Side-chain substitutions in a minibinder against RimM

The starting design is an 80-residue minibinder that lays its third strand alongside a strand of its target, the ribosome maturation factor RimM from Alphaproteobacteria.

Target sequence: MANKLITIAQIKGAHGVRGEARIRSYTADPVACFSYGPFLDEAGKPVLTPVKWRPVKDGFVVTFRENLQREAVAALRGTKLYAPREALPATDEDEFYITDLLGLDAVSPEGEHLGKIASVQNFGAGDLLEIDTSSGRIFVAFTRDAVPDISLNDRKVTVILPEDDGEDGAEEKG

Starting binder sequence: SERERRRRLRRNKRRAVRYLKGKPGAKDVIATIYSKNTFQVVYLYKGKKYVEYFGVEAADDVEKLIDETIEDGAPYEDFQ

Computed backbone of the complex, before any changes:
Amino acid sequence: MANKLITIAQIKGAHGVRGEARIRSYTADPVACFSYGPFLDEAGKPVLTPVKWRPVKDGFVVTFRENLQREAVAALRGTKLYAPREALPATDEDEFYITDLLGLDAVSPEGEHLGKIASVQNFGAGDLLEIDTSSGRIFVAFTRDAVPDISLNDRKVTVILPEDDGEDGAEEKG
Amino acid sequence: SERERRRRLRRNKRRAVRYLKGKPGAKDVIATIYSKNTFQVVYLYKGKKYVEYFGVEAADDVEKLIDETIEDGAPYEDFQ
């Protein structure tokens, strides 16, 4: 059923005078609400496309491509935002303690062993998985796009590695 | 294409890093490809920590978007 929609966020009001919005996330990992493409209305129509977001108390301040005036954003207060259910990962349960991830095997979507989860680090708004690979340590954002599957029973985490072409690799020393 | 999107994301990440490294008062810049469509930047500006996420749709406005966050003056440490 390709048309089933899930509420993933709500506009809480305008922020500032540049047409930014305060958004509350309904996803278990709050930043994940930005990973499913443009926000949809309840009819499934794309209505807002986030281009930048930063964490604030109880949500995010979001800048949209649509360049709305402050008054238009304020009028959207209370508006619920949706994603297609098929855009969300097919998982049984999304809740787990981050410490349960330490030591799990990191594997590619094709099943190739990439390494082990060495740590979970939080630089403020979201968690990063540090993975100890044969080529050194790397960091992967803890999002559904980069980490589509977690199986505690199999002790595996499926990871889609970031593609860093090495231009500023000083931040990835292992 | 996916290849074009990846190239755009990396280019904009490099722009953000270059801009912040050249900005007086900014330091400790860490930028990470967060997902196929998002990069994250963490930095200190005048002693305050900022965390920002940029989508592939940010186009050519990365420097402007960083300046707008700094002008708002709401660093991460004040929010949980």

All structures and binding effects described here are computed predictions, not measurements.

Binder Tyr53 and Gly55 form backbone hydrogen bonds with target Trp53 and Val51, respectively, and binder Glu52 makes a salt bridge with target Lys52. The binder's second helix rests Leu65 against target Lys52 and Thr63 and presents Glu68, Glu71 and Asp72 to target Arg18. Each trial modifies the running best, initially this design, and is judged against it.

Trial 1 combines p.Tyr53His and p.Asp72Gln, and is predicted to be severely damaging. Binder Tyr53 lies against target Val31, Trp53 and Pro55, while binder Asp72 pairs with target Arg18 and Arg54. The variant cannot be placed reliably, so its contacts are unknown. The smaller, more polar ring, the lost charge or both could be responsible.

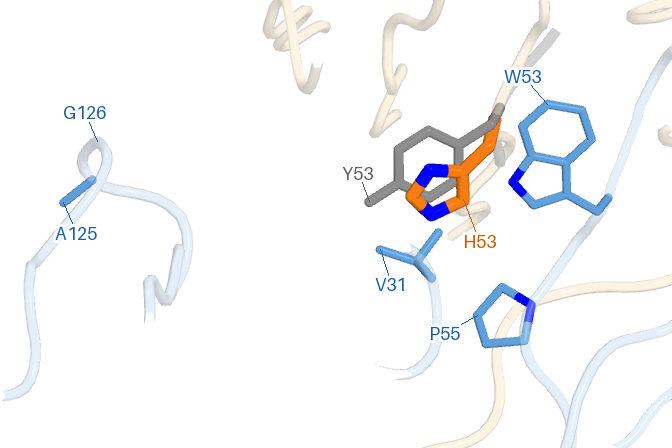
The p.Tyr53His site, with the old side chain gray, the new one orange and target residues, including Val31, Trp53 and Pro55, blue. Dashes in these pictures mark polar contacts in a single prediction; the text counts only contacts that most of the models share.

In trial 2, p.Ile30Tyr is predicted to be tolerated, with essentially no change in binding. Neither side chain at this first-strand position keeps a contact with the target, although the binder shifts and its Ala58 meets target Val51. The starting design remains the running best.

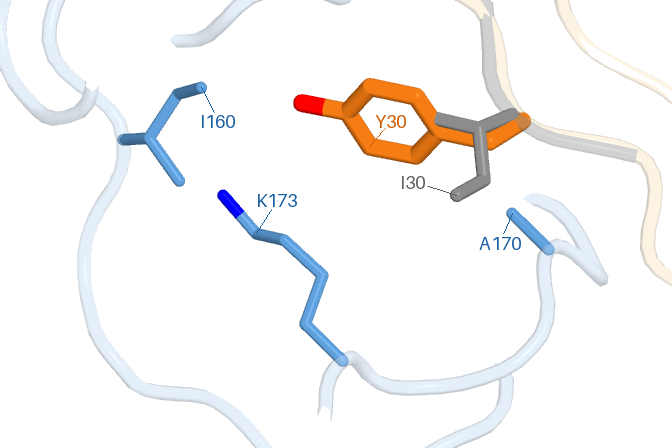
The p.Ile30Tyr site, with the old binder overlaid on the new pose and target Ile160, Ala170 and Lys173 drawn.

Trial 3, p.Leu65Phe, gives a better predicted binder. Like leucine, phenylalanine touches target Lys52 and Thr63, but it also reaches target Val51, suggesting that the larger ring covers this surface more fully. As the pose adjusts, binder Glu68 gains a salt bridge to target Arg18, while binder Asp72 loses one to target Arg54. Phe65 is carried forward.

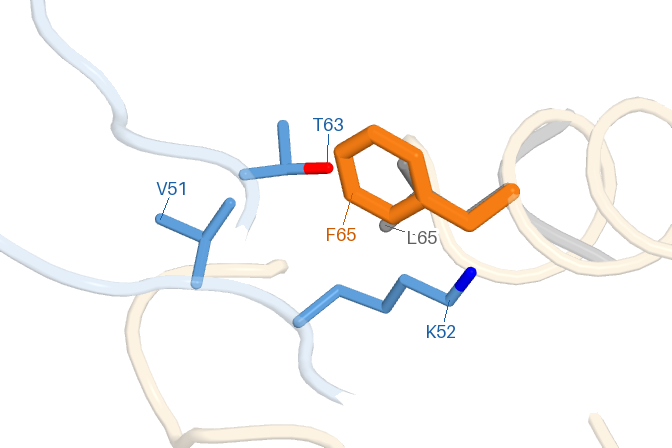
The p.Leu65Phe site beside target Val51, Lys52 and Thr63, with the old binder overlaid on the new pose.

Trial 4 introduces p.Val51Tyr, which is predicted to impair binding. Both residues sit against target Pro55 from the binder's third strand. Tyrosine finds no additional partner and the binder moves, so the extra bulk may be awkward to accommodate.

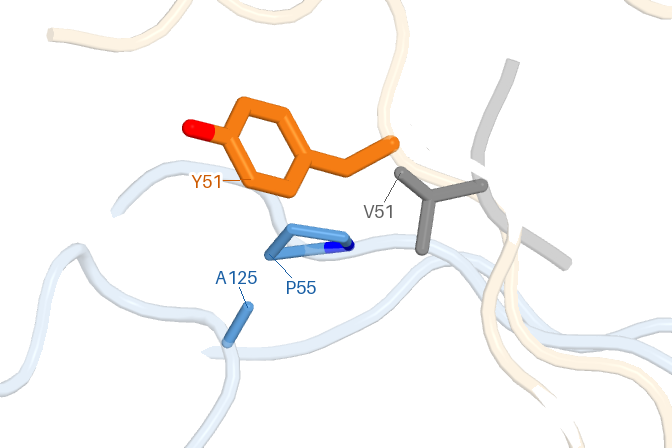
The p.Val51Tyr site with target Pro55 and Ala125.

Trial 5 pairs p.Lys46Glu, in a loop, with p.Asp61Asn, in the second helix, and yields a poorer predicted binder. Neither position steadily engages the target before or after. The shifted binder regains contacts with target Arg54, while its Glu52 loses packing against target Lys52, an exchange that does not clearly explain the result.

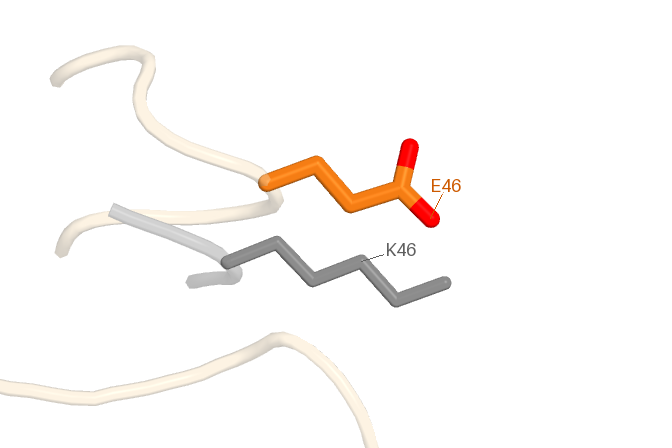
The p.Lys46Glu site, with no target residue near enough to draw.

In trial 6, p.Glu68Asp and p.Asp78Asn are together predicted to be damaging. The shorter acid at binder position 68 still pairs with target Arg18, and loop position 78 has no lasting contact in either form. Binder Asp72, however, trades its salt bridge with target Arg18 for one with Arg54. This trial cannot separate the effects of the two substitutions.

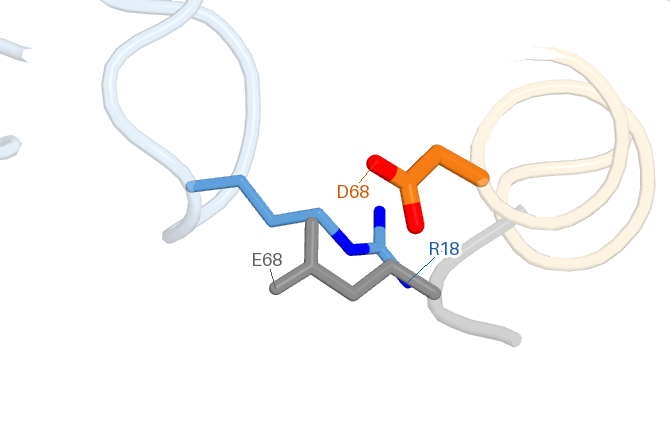
The p.Glu68Asp site with target Arg18.

With p.Val56Ala, trial 7 produces a poorer predicted binder. This loop position follows the third strand, and neither residue holds a target contact. The pose changes, so valine may help shape the binder here, but the contacts offer no direct explanation.

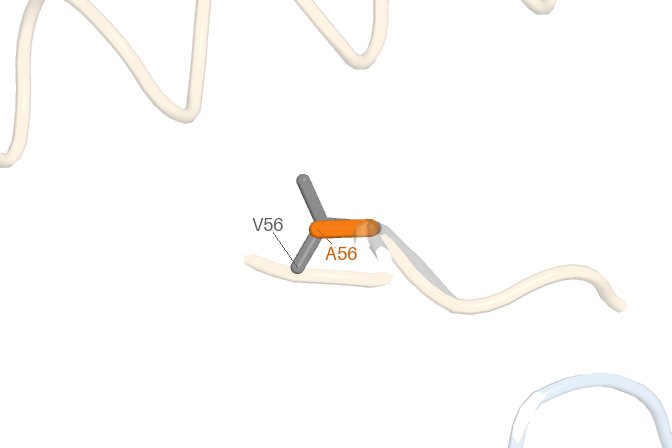
The p.Val56Ala site, with the old binder overlaid on the new pose and no target residue in range.

Trial 8 makes p.Lys49Ala in the third strand, and is predicted to impair binding greatly. The binder repositions, yet neither lysine nor alanine has a consistent partner on the target. The loss is unexplained, and shows that a residue outside the contact surface is not necessarily free to change.

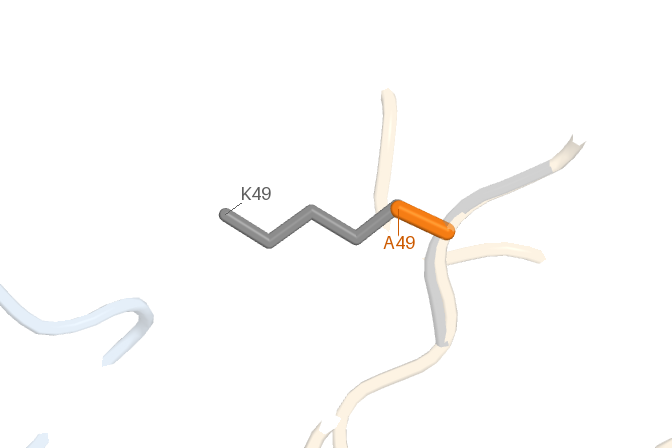
The p.Lys49Ala site, with the old binder overlaid on the new pose and no target residue close by.

In trial 9, p.Thr38Val is predicted to be damaging. Both side chains lean on target Trp53 from the binder's second strand, though the pose shifts. Valine is nearly the same shape but has a methyl in place of the hydroxyl, which suggests that threonine's polar group is useful here.

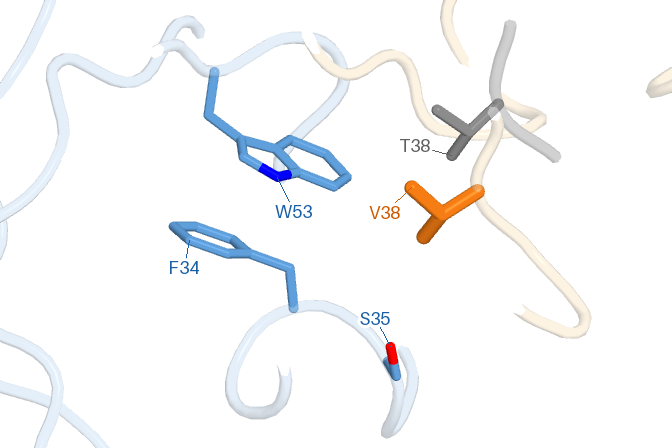
The p.Thr38Val site with target Phe34, Ser35 and Trp53.

Trial 10 joins p.Tyr34Met with p.Tyr53Trp and gives a far poorer predicted binder. Binder Tyr34, in the first strand, hydrogen-bonds to target Asp29 and touches Val31; methionine cannot supply that hydroxyl and instead meets target Leu128 and Ala141. The new tryptophan keeps the contacts of binder Tyr53, but its neighbors Val51 and Glu52 lose packing against target Pro55 and Lys52. Either substitution could account for the decline.

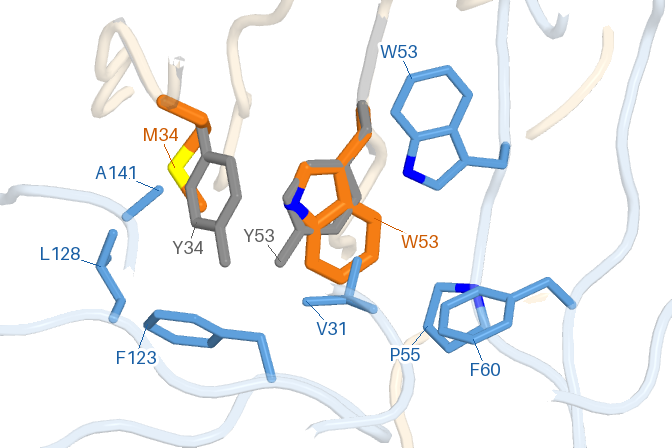
The p.Tyr34Met and p.Tyr53Trp sites, with the old binder overlaid on the new pose and target residues including Val31, Trp53, Pro55, Leu128 and Ala141.

Trial 11, combining p.Asp28Arg and p.Glu52Gln, is predicted to impair binding. Binder loop position 28 has no stable target contact either way. Neutral Gln52 gives up the salt bridge to target Lys52 and only grazes target Trp53, and binder Thr69 loses its hydrogen bond to the same lysine. The lost charge pair is a plausible cause, though it is not tested alone.

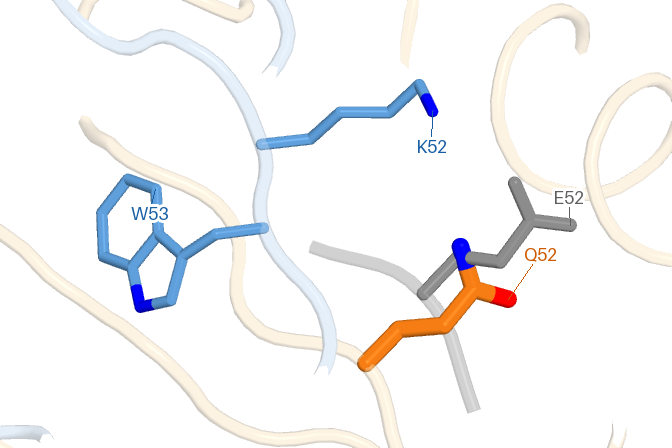
The p.Glu52Gln site with target Lys52 and Trp53.

Trial 12, combining p.Gln40Glu and p.Glu63Pro, is predicted to be advantageous. Binder Gln40, in the second strand, only brushes target Ala125, and glutamate keeps no regular contact. Position 63, in the second helix, has none before or after. The pose shifts, but the contacts neither explain the gain nor assign it to one substitution. Both enter the running best.

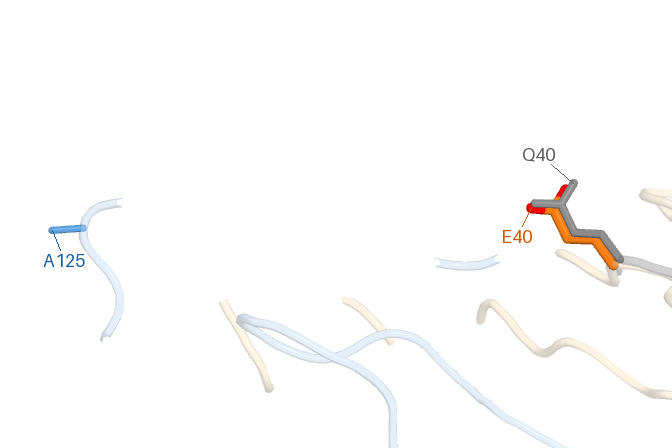
The p.Gln40Glu site with target Ala125.

In trial 13, p.Ser35Arg is predicted to improve binding. The serine, in a binder loop, hydrogen-bonds to the target's own Ser35. Arginine instead lies against target Ala32 and Ser35, so its long side chain probably helps by covering more of that helix; no salt bridge appears. Arg35 is kept.

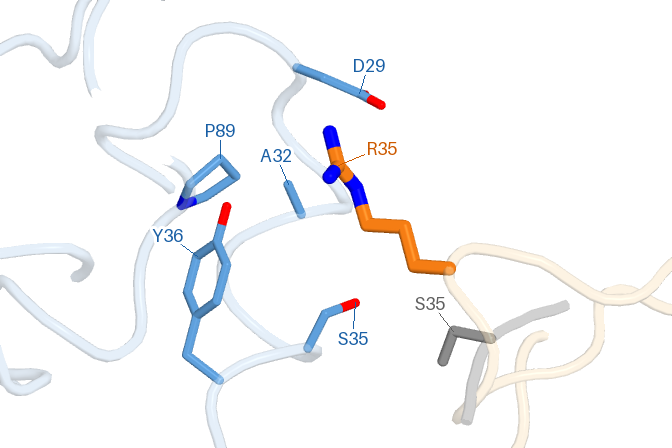
The p.Ser35Arg site with target Asp29, Ala32, Ser35, Tyr36 and Pro89.

Trial 14 applies p.Glu68Asp alone, and the result is a poorer predicted binder. Packing and the salt bridge with target Arg18 persist. Elsewhere, binder Asp72 gains a bridge to target Arg54, and binder Ala58 leaves target Val51. Together with trial 6, this suggests that glutamate's extra methylene reaches the arginine with a more suitable geometry.

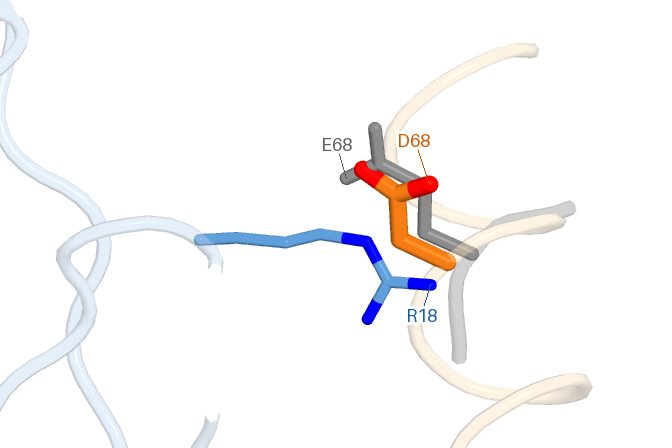
The p.Glu68Asp site beside target Arg18.

Trial 15 introduces p.Gly55Tyr, which is predicted to be damaging. Tyrosine preserves the backbone hydrogen bond to target Val51 and adds packing against target Val51 and Trp53. However, binder Tyr34 and Asn37 lose their hydrogen bonds to target Asp29 and Ser35, and binder Arg35 parts from target Ala32. The local gain seems to cost more at the neighboring patch.

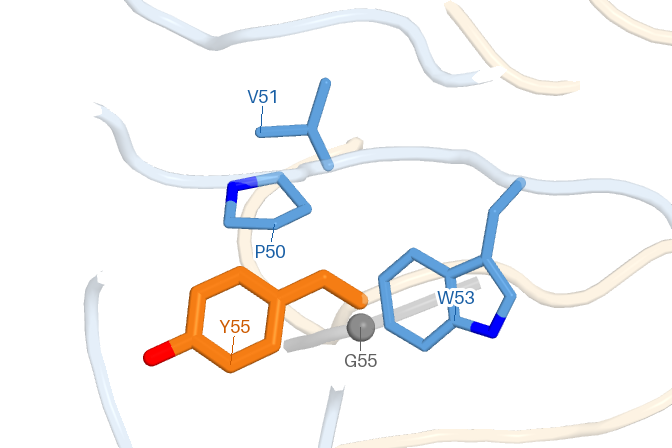
The p.Gly55Tyr site with target Pro50, Val51 and Trp53.

The best design overall comes from trial 13 and carries p.Ser35Arg, p.Gln40Glu, p.Glu63Pro and p.Leu65Phe. It is a far better predicted binder than the start, and its interface is modelled with confidence.

Final binder sequence: SERERRRRLRRNKRRAVRYLKGKPGAKDVIATIYRKNTFEVVYLYKGKKYVEYFGVEAADDVPKFIDETIEDGAPYEDFQ

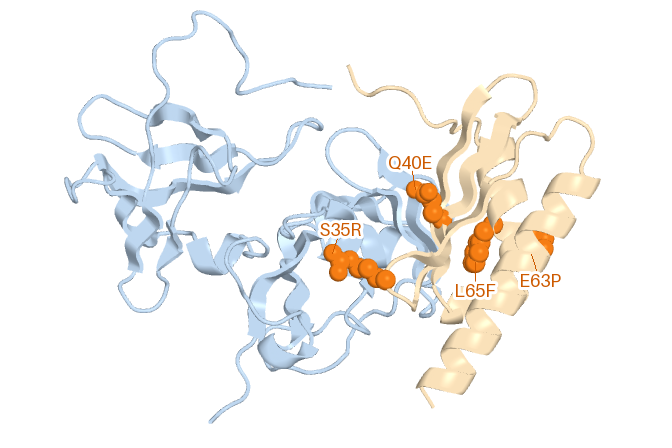
The final complex, with the target pale blue, the binder pale orange and side chains that differ from the start as orange spheres.

For this face of RimM, the predictions favor strand pairing through binder positions 53 and 55, with tyrosine at 53 against target Val31, Trp53 and Pro55, and glycine at 55. Around that strand, they favor binder Phe65 over target Val51, Lys52 and Thr63, binder Arg35 along the target helix, and binder Thr38 beside target Trp53. The preferred design also keeps the Tyr34 hydroxyl for target Asp29, an acid at 52 for target Lys52, and acids at 68, 71 and 72 for target Arg18, with glutamate rather than aspartate at 68.

The predictions argue against bulky rings at binder positions 51 and 55, and against trimming binder Lys49 or Val56 to alanine. Replacing binder Tyr34 or Tyr53, or neutralizing Glu52 or Asp72, also looks unfavorable, although that evidence comes only from paired substitutions.